The target is a DUF1450 domain-containing protein from Aneurinibacillus.

Target sequence: MSNKIKVEFCQNNVNRHASSQNALAFVKEHVPEDTVHLVEMKCGGICVACKMSPYALIDKKYVTSLDADEFFQRFKKELEKQTAAATARKAI

Starting binder: SSSGMSEAEKRREFRKAKGIFKEMIRQLREKGKSDAEAEELARKFKEALREVGLEEYADEIDEVLAST

Predicted structure:
């Protein structure tokens, strides 16, 4: 079974929120392809989530922040946590 | 529906909004914010749902607030 973590961004959310754009760029530039399966999705023209906050999903867990300026740091912390957990599961 | 979305699409869009709302409420509570602030956030989410034709899900926001 692959050790990859699924990370999902909404394209509308990235376009609306600089912190989401920074998180996407971080994954593309600094996270190896064999660690993460990156998915960039579109909302079908309705985007309640995008109106409310920057967000991403890491293995089905929603990552967001009350303060949009804190989203990127929260995202990195959660990605690091989930990557470590996935590695530990494979070793067991 | 006047929104132009199927029931499946409506539920999918609501599920995303619900997931975001739950996490934001968790963060509010973690920071020790008041119930009034949580209720205001719920009001904003319900307003956003109404604007896009998902008002039928507004009661679920209140349920999440009560259980979180």
């Amino acid at each position: 079974m692959s050790n990859k973590i699924k990370v999902e961004f909404c394209q509308n959310n990235v376009n609306r929120h600089a912190s989401s754009q920074n998180a996407l760029a971080f994954v593309k530039e600094h996270v190896p392809e064999d660690t993460v399966h990156l998915v960039e999705m579109k909302c079908g023209g309705i985007c309640v989530a995008c109106k409310m906050s920057p967000y991403a999903l890491i293995d089905k867990k929603y990552v967001t922040s009350l303060d949009a300026d804190e989203f990127f740091q929260r995202f990195k912390k959660e990605l690091e946590k989930q990557t470590a957990a996935a590695t530990a599961r494979k070793a067991i | 529906s006047s929104s132009g979305m199927s029931e499946a699409e409506k539920r999918r869009e609501f599920r995303k909004a619900k997931g975001i709302f739950k996490e934001m409420i968790r963060q509010l509570r973690e920071k020790g914010k008041s119930d009034a602030e949580a209720e205001e956030l719920a009001r904003k989410f319900k307003e956003a749902l109404r604007e896009v034709g998902l008002e039928e899900y507004a009661d679920e926001i209140d349920e999440v607030l009560a259980s979180t």

All structures and binding outcomes here are computed predictions, with nothing measured in an assay.

## Candidate 1

Let's talk about E13K, K31T and L49M. In the binder's first helix, Glu13 grazes target Ile46 and Cys47, and Lys31 forms a salt bridge with target Glu70 near the like-charged Arg74. In its second helix, Leu49 packs against target Val48.

Together the changes are predicted to hurt binding badly, and no reliable complex emerges. Threonine cannot keep the salt bridge, which may matter, but any of the changes could be responsible.

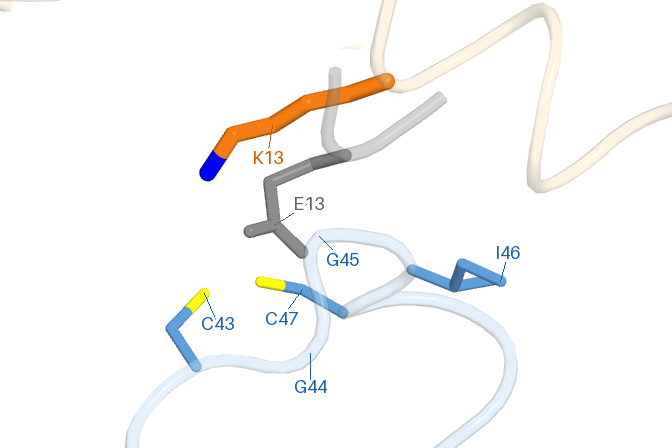
E13K beside target Cys43 through Cys47, with the old side chain gray, the new one orange and target residues blue. Each close-up shows one of several predicted models, with close polar atoms joined by dashes; the text goes by what most predictions agree on, which may be fewer bonds.

## Candidate 2

Next are M5A, E23K and M24F. Binder Met5 sits in a loop without steady target contact, while in the first helix Glu23 rests on target Thr64 and Met24 on target Ser53 and Leu66.

This variant should bind far less tightly than the parent sequence, still the starting binder. Its placement is uncertain, so charge reversal at 23 and a rigid ring at 24 are only suspects.

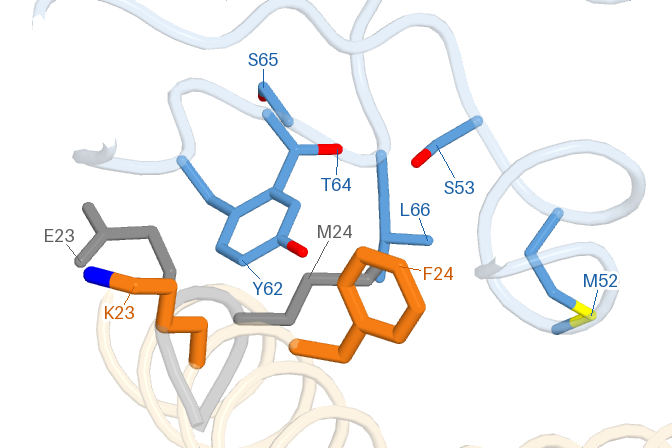
M24F and E23K with target Ser53, Thr64 and Leu66.

## Candidate 3

I20V shortens a residue in the binder's first helix that packs against target strand residues Tyr55, Tyr62 and Thr64.

Scoring places it above the parent sequence in predicted binding, so it becomes the new parent. Val20 keeps those contacts and adds target Ala49. Valine has isoleucine's branch next to the backbone but one carbon fewer, which probably lets the helix sit more snugly.

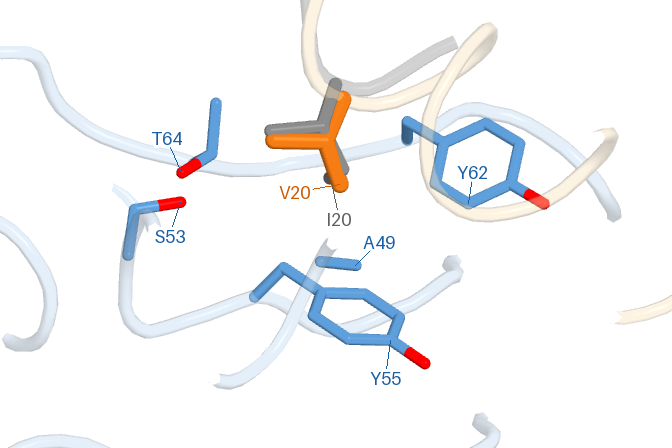
I20V among target Ala49, Tyr55, Tyr62 and Thr64.

## Candidate 4

Now consider V20L, which replaces the binder valine nestled among target Ala49, Tyr55, Tyr62 and Thr64.

It is predicted to hurt binding severely. Leu20 loses target Tyr62, and binder Gln27 stops packing against target Arg74. Leucine is the same size as the original isoleucine, so shape is the likely problem: it branches farther out and may displace the helix.

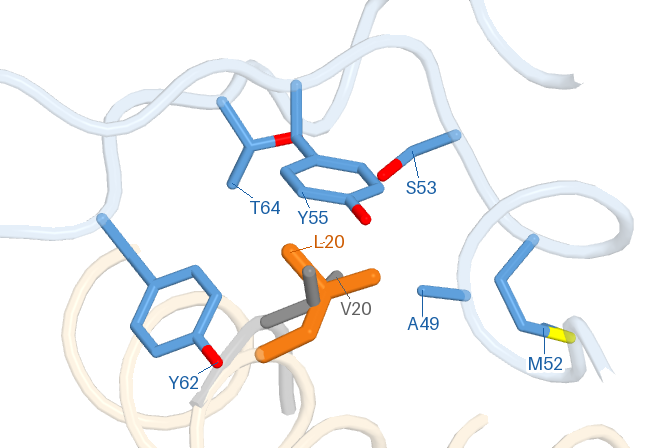
V20L with target Ala49, Tyr55, Tyr62 and Thr64.

## Candidate 5

Here V20L comes with L28E and K31Y. Binder Val20 occupies the site just described, while Leu28 and Lys31 both lean on target Leu66.

The variant should bind much more weakly than the parent sequence, and it has no dependable docked position. Leu20 alone could account for that, so we learn little about its companions.

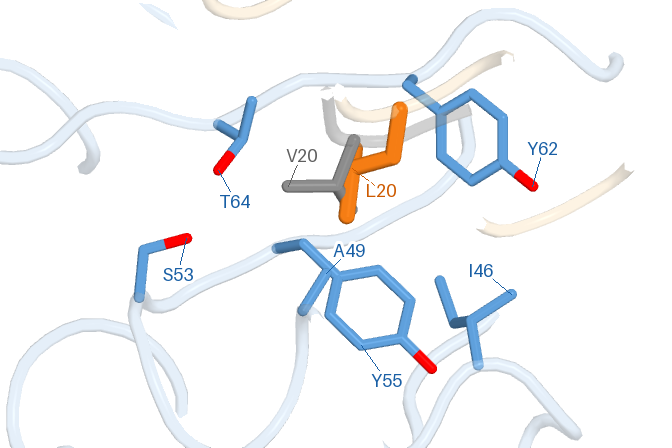
V20L near target Ala49, Tyr55, Tyr62 and Thr64.

## Candidate 6

R15G, K16R and M24A all fall in the binder's first helix. Arg15 skims target Tyr62, Lys16 brushes several target residues including Tyr55, and Met24 packs against target Ser53 and Leu66.

Predicted binding ranks below the parent sequence. Gly15 and Arg16 remain marginal contacts, and Ala24 keeps Leu66 but loses Ser53. Binder Gln27 trades its contacts with target Leu66 for a hydrogen bond to target Arg74, and binder Lys31 regains its bridge to target Glu70. Those gains may not offset a gap at 24 or glycine's tendency to loosen helices.

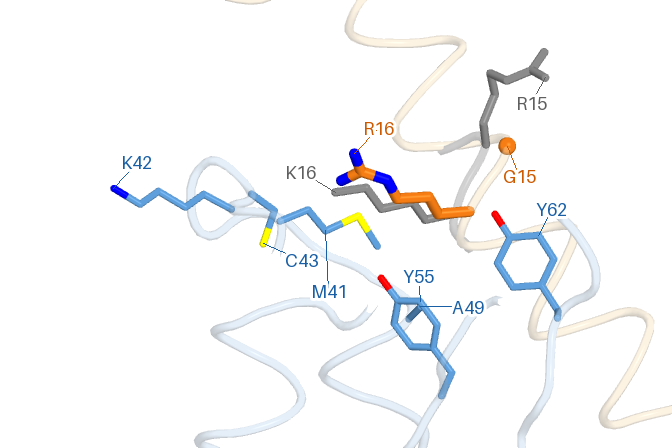
K16R and R15G with target Met41, Lys42, Cys43, Tyr55 and Tyr62.

## Candidate 7

Take V20M, R26Y and A48W. Binder Val20 packs around target Tyr55, Arg26 lies near the like-charged target Arg74, and second-helix Ala48 lightly touches target Val48, Lys51 and Met52.

The set is predicted to damage binding heavily and yields no convincing complex. Extra bulk at 20 or 48 could outweigh any relief of charge repulsion at 26.

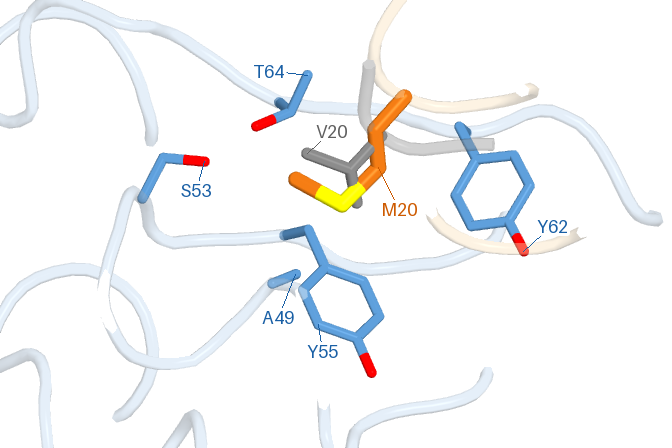
V20M with target Ala49, Tyr55, Tyr62 and Thr64.

## Candidate 8

This one combines K16A, A17K and E30R in the binder's first helix. Lys16 only brushes the target, Ala17 packs against target Val48, and Glu30 has no steady partner.

It should bind far less tightly than the parent sequence. There is no trustworthy arrangement to inspect, but a long, charged lysine seems ill suited to a close hydrophobic contact with Val48.

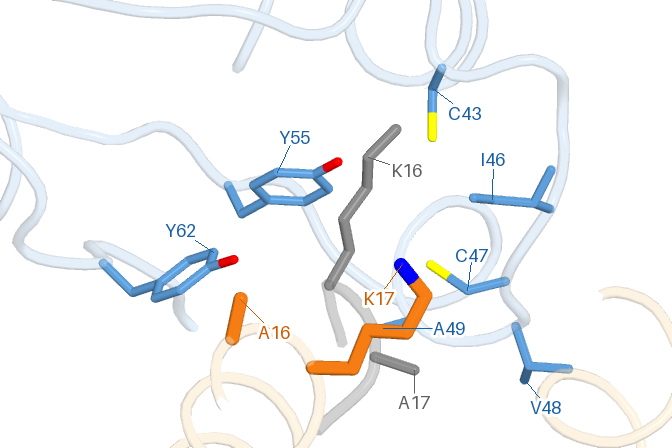
A17K and K16A near target Val48, Ala49, Tyr55 and Tyr62.

## Candidate 9

E23V removes the charge from the binder residue lying against target Thr64.

Its predicted binding comes out about level with the parent sequence, which is retained. Val23 keeps Thr64 and picks up target Tyr62, while binder Val20 loses that tyrosine. Binder Lys31 exchanges packing on target Leu66 for a salt bridge with target Glu70. The trades seem to cancel, suggesting the acid is dispensable in this background.

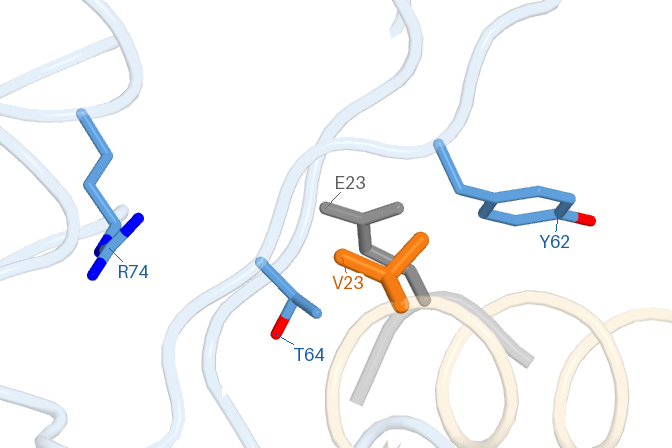
E23V with target Tyr62, Thr64 and Arg74.

## Candidate 10

Let's look at E13L, A17L and A48L. Binder Glu13 skirts the target around Ile46, Ala17 meets target Val48, and binder Ala48 grazes target Val48, Lys51 and Met52.

The leucines are predicted to hurt binding greatly, with no well-defined complex. Both alanines face target Val48, so enlarging them may hold the binder away from the surface.

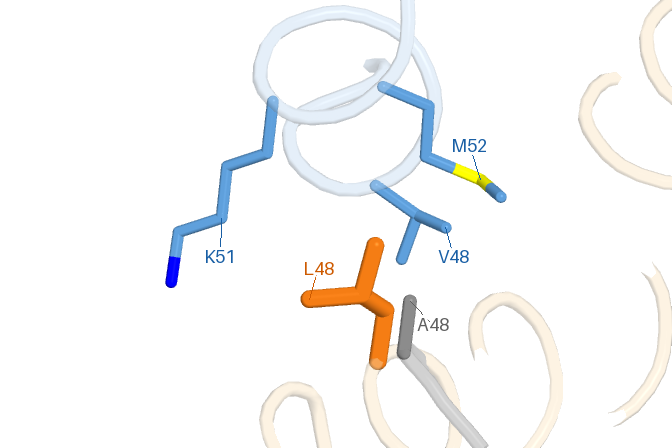
A48L beside target Val48, Lys51 and Met52.

## Candidate 11

K16M, A17F and A48W alter the binder's loosely contacting Lys16 and, again, the alanines facing target Val48.

This variant should bind much less tightly than the parent sequence, and its docking is unresolved. Crowding by the aromatic rings is plausible, though neither is tested alone.

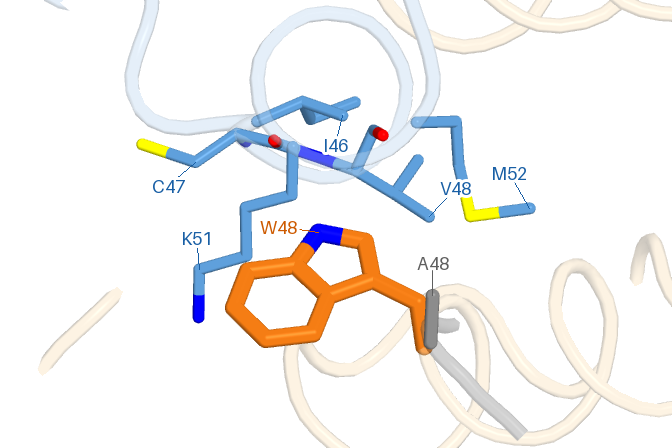
A48W with target Val48, Lys51 and Met52.

## Candidate 12

E13D, K16T and K44R all change marginal binder contacts: Glu13 near target Ile46 and Cys47, Lys16 near target Tyr55, and second-helix Lys44 near target Met52.

Scoring puts predicted binding above the parent sequence, and all three changes carry forward. Asp13 hydrogen-bonds to the backbone of target Val48, Thr16 packs against Tyr55, and Arg44 against Met52, although binder Lys31 leaves target Leu66. Shorter side chains at 13 and 16 may settle more readily than long, flexible ones, but the credit cannot be divided.

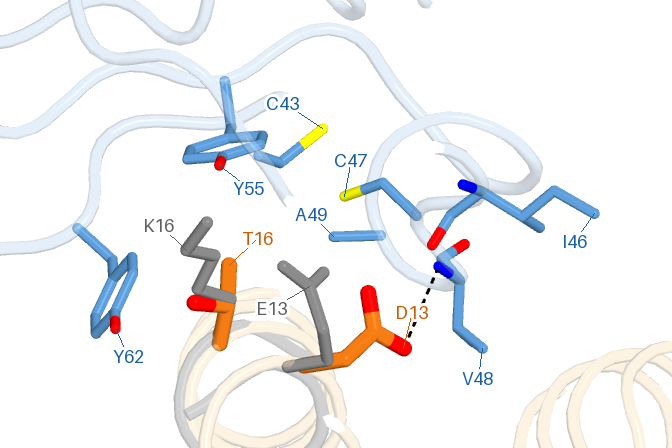
K16T and E13D with target Ile46, Cys47, Val48 and Tyr55.

## Candidate 13

Next come M24N, Q27N and F45Y. Binder Met24 packs against target Ser53 and Leu66. Gln27 hydrogen-bonds to the target backbone at Thr64 and Leu66 and rests against Leu66 and Arg74. In the second helix, Phe45 lies on target Met52.

Together they are predicted to help binding, making this the new parent sequence. Asn24 hydrogen-bonds to Ser53 and packs against Thr64 and Leu66. Asn27 keeps the Thr64 backbone bond and swaps the Leu66 bond for one to Arg74, while Tyr45 stays on Met52. Binder Glu23 gains target Tyr62, and binder Leu41 takes over from Leu28 against target Leu66. Short amides seem well matched to this partly polar patch.

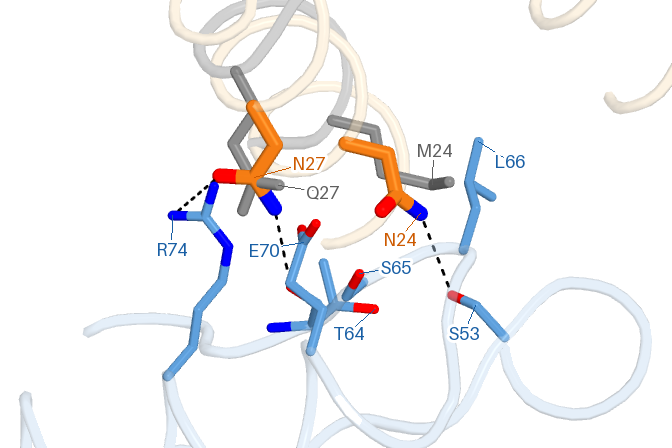
Q27N and M24N with target Ser53, Thr64, Leu66 and Arg74.

## Candidate 14

N27Q restores the longer amide where binder Asn27 hydrogen-bonds to target Arg74 and the Thr64 backbone.

The variant should bind far less tightly than the parent sequence. Gln27 keeps the backbone bond and still touches Arg74 but no longer hydrogen-bonds to it, and binder Glu23 loses target Tyr62. The extra methylene probably misplaces the amide. This isolates the value of Asn27, at least in this background, since earlier parents accommodate glutamine.

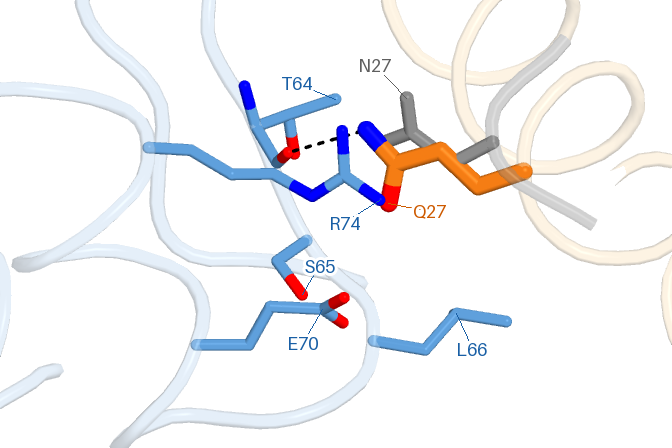
N27Q with target Thr64, Leu66 and Arg74.

## Candidate 15

A17I, G19I and L28M lie along the binder's first helix. Ala17 packs against target Val48, while Gly19 and Leu28 only graze target Tyr62 and Leu66, respectively.

Predicted binding falls far below the parent sequence. Each new side chain packs against its predecessor's partner, but binder Glu23 loses Tyr62, and binder Ala48 and Val52 replace Leu49 against target Val48. The added bulk seems to shift the fit rather than improve it.

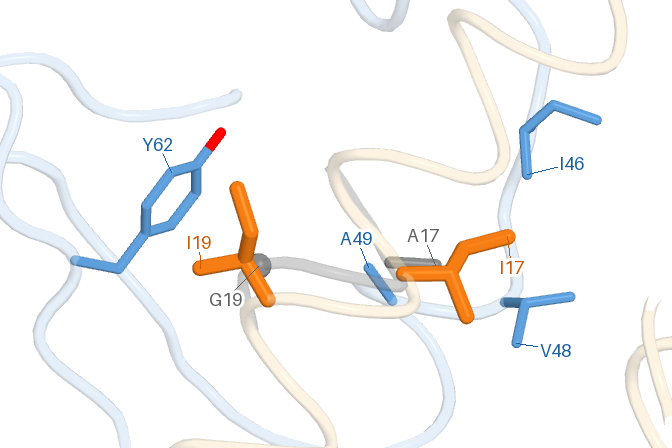
A17I and G19I with target Val48, Ala49 and Tyr62.

## Candidate 16

Consider D13I, E23D and N27W. In this parent, binder Asp13 only grazes target Ile46 through Val48. Glu23 forms a salt bridge with target Lys61 and packs against target Tyr62 and Thr64, and Asn27 bonds to target Thr64 and Arg74.

The combination is predicted to hurt binding sharply. Ile13 packs against Ile46, and Asp23 hydrogen-bonds to Thr64 but loses Lys61 and Tyr62. Trp27 spreads over the target from Ser65 to Arg74, hydrogen-bonding to Ser65 and Glu70 instead of asparagine's partners. That broader contact may be a poor substitute for the bonds it displaces.

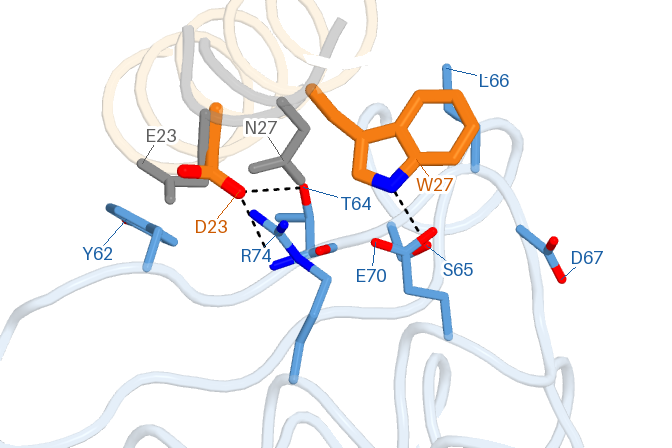
N27W and E23D with target Thr64, Ser65, Glu70 and Arg74.

## Candidate 17

Here the changes are D13E, T16V and L41F. Binder Asp13 lies loosely beside target Ile46, Thr16 packs against target Tyr55, and second-helix Leu41 against target Leu66.

This variant should bind much more weakly than the parent sequence. Glu13 stays peripheral, Val16 keeps Tyr55, and Phe41 adds target Met52. Binder Tyr45 gains target Val48, while binder Val52 loses target Lys51. These modest shifts do not explain so large a drop.

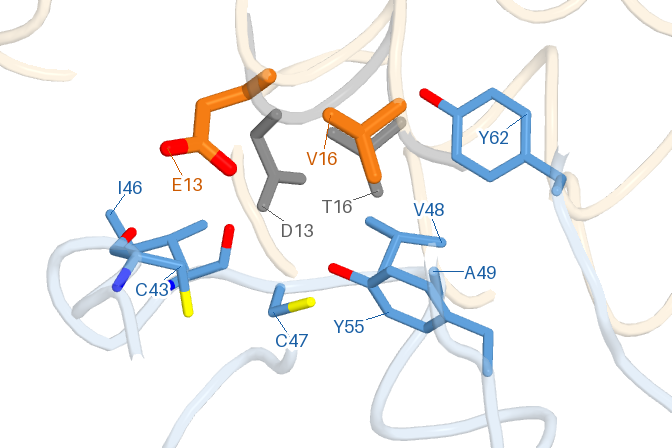
T16V and D13E with target Cys43, Ile46, Cys47 and Tyr55.

## Candidate 18

D13I, L28F and E30D change the binder's light contacts with target Ile46 and Leu66, and Glu30's salt bridge with target Arg74.

Scoring places predicted binding roughly level with the parent sequence, so the changes are not kept. Ile13 packs against Ile46, Phe28 against Leu66, and Asp30 preserves the bridge. However, binder Arg26 approaches the like-charged target Lys61, and binder Val52 again loses target Lys51. These positions appear tolerant, which suggests Ile13 is not the main problem in candidate 16.

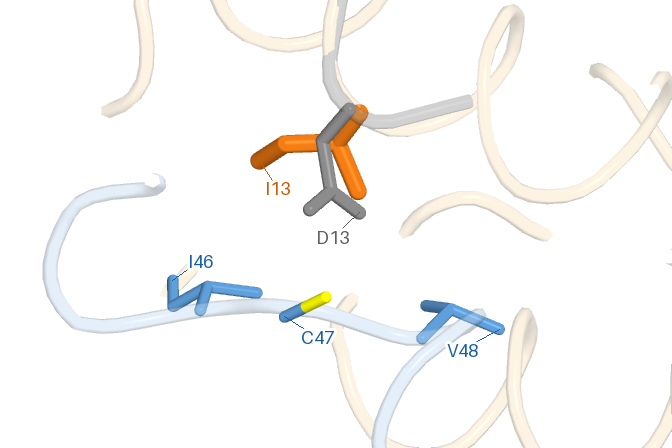
D13I with target Ile46, Cys47 and Val48.

## What the target wants

The best design overall is candidate 13, carrying E13D, K16T, I20V, M24N, Q27N, K44R and F45Y. It has a confidently modelled interface and is predicted to bind far better than the starting binder.

Final sequence: SSSGMSEAEKRRDFRTAKGVFKENIRNLREKGKSDAEAEELARRYKEALREVGLEEYADEIDEVLAST

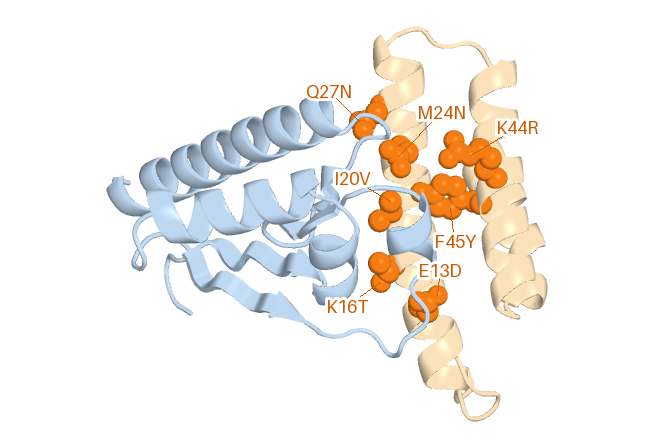
The whole final complex, with the target pale blue, the binder pale orange and side chains that differ from the start as orange spheres.

The predictions favor compact side chains along the binder's first helix. The clearest preferences are valine at 20, against target Ala49, Tyr55, Tyr62 and Thr64, and asparagine at 27, bonding to target Arg74 and the Thr64 backbone. Supported only as parts of combinations are Thr16 on target Tyr55 and Asn24 bonding to target Ser53.

In the second helix, the favored design covers the target's exposed hydrophobic residues: binder Leu41 meets Leu66, Arg44 and Tyr45 meet Met52, Leu49 meets Val48, and Val52 meets Ile46. Binder Glu23, Glu30 and Lys31 pair with target Lys61, Arg74 and Glu70, respectively, though no candidate shows that a particular bridge is essential.

The predictions argue against leucine at 20 and, in the final background, glutamine at 27. They also favor keeping binder Ala17 and Ala48 small, since every candidate enlarging either fares much worse, albeit always alongside other changes. Extra hydrophobic contact is not reliably rewarded here, and side-chain length and shape appear to matter more.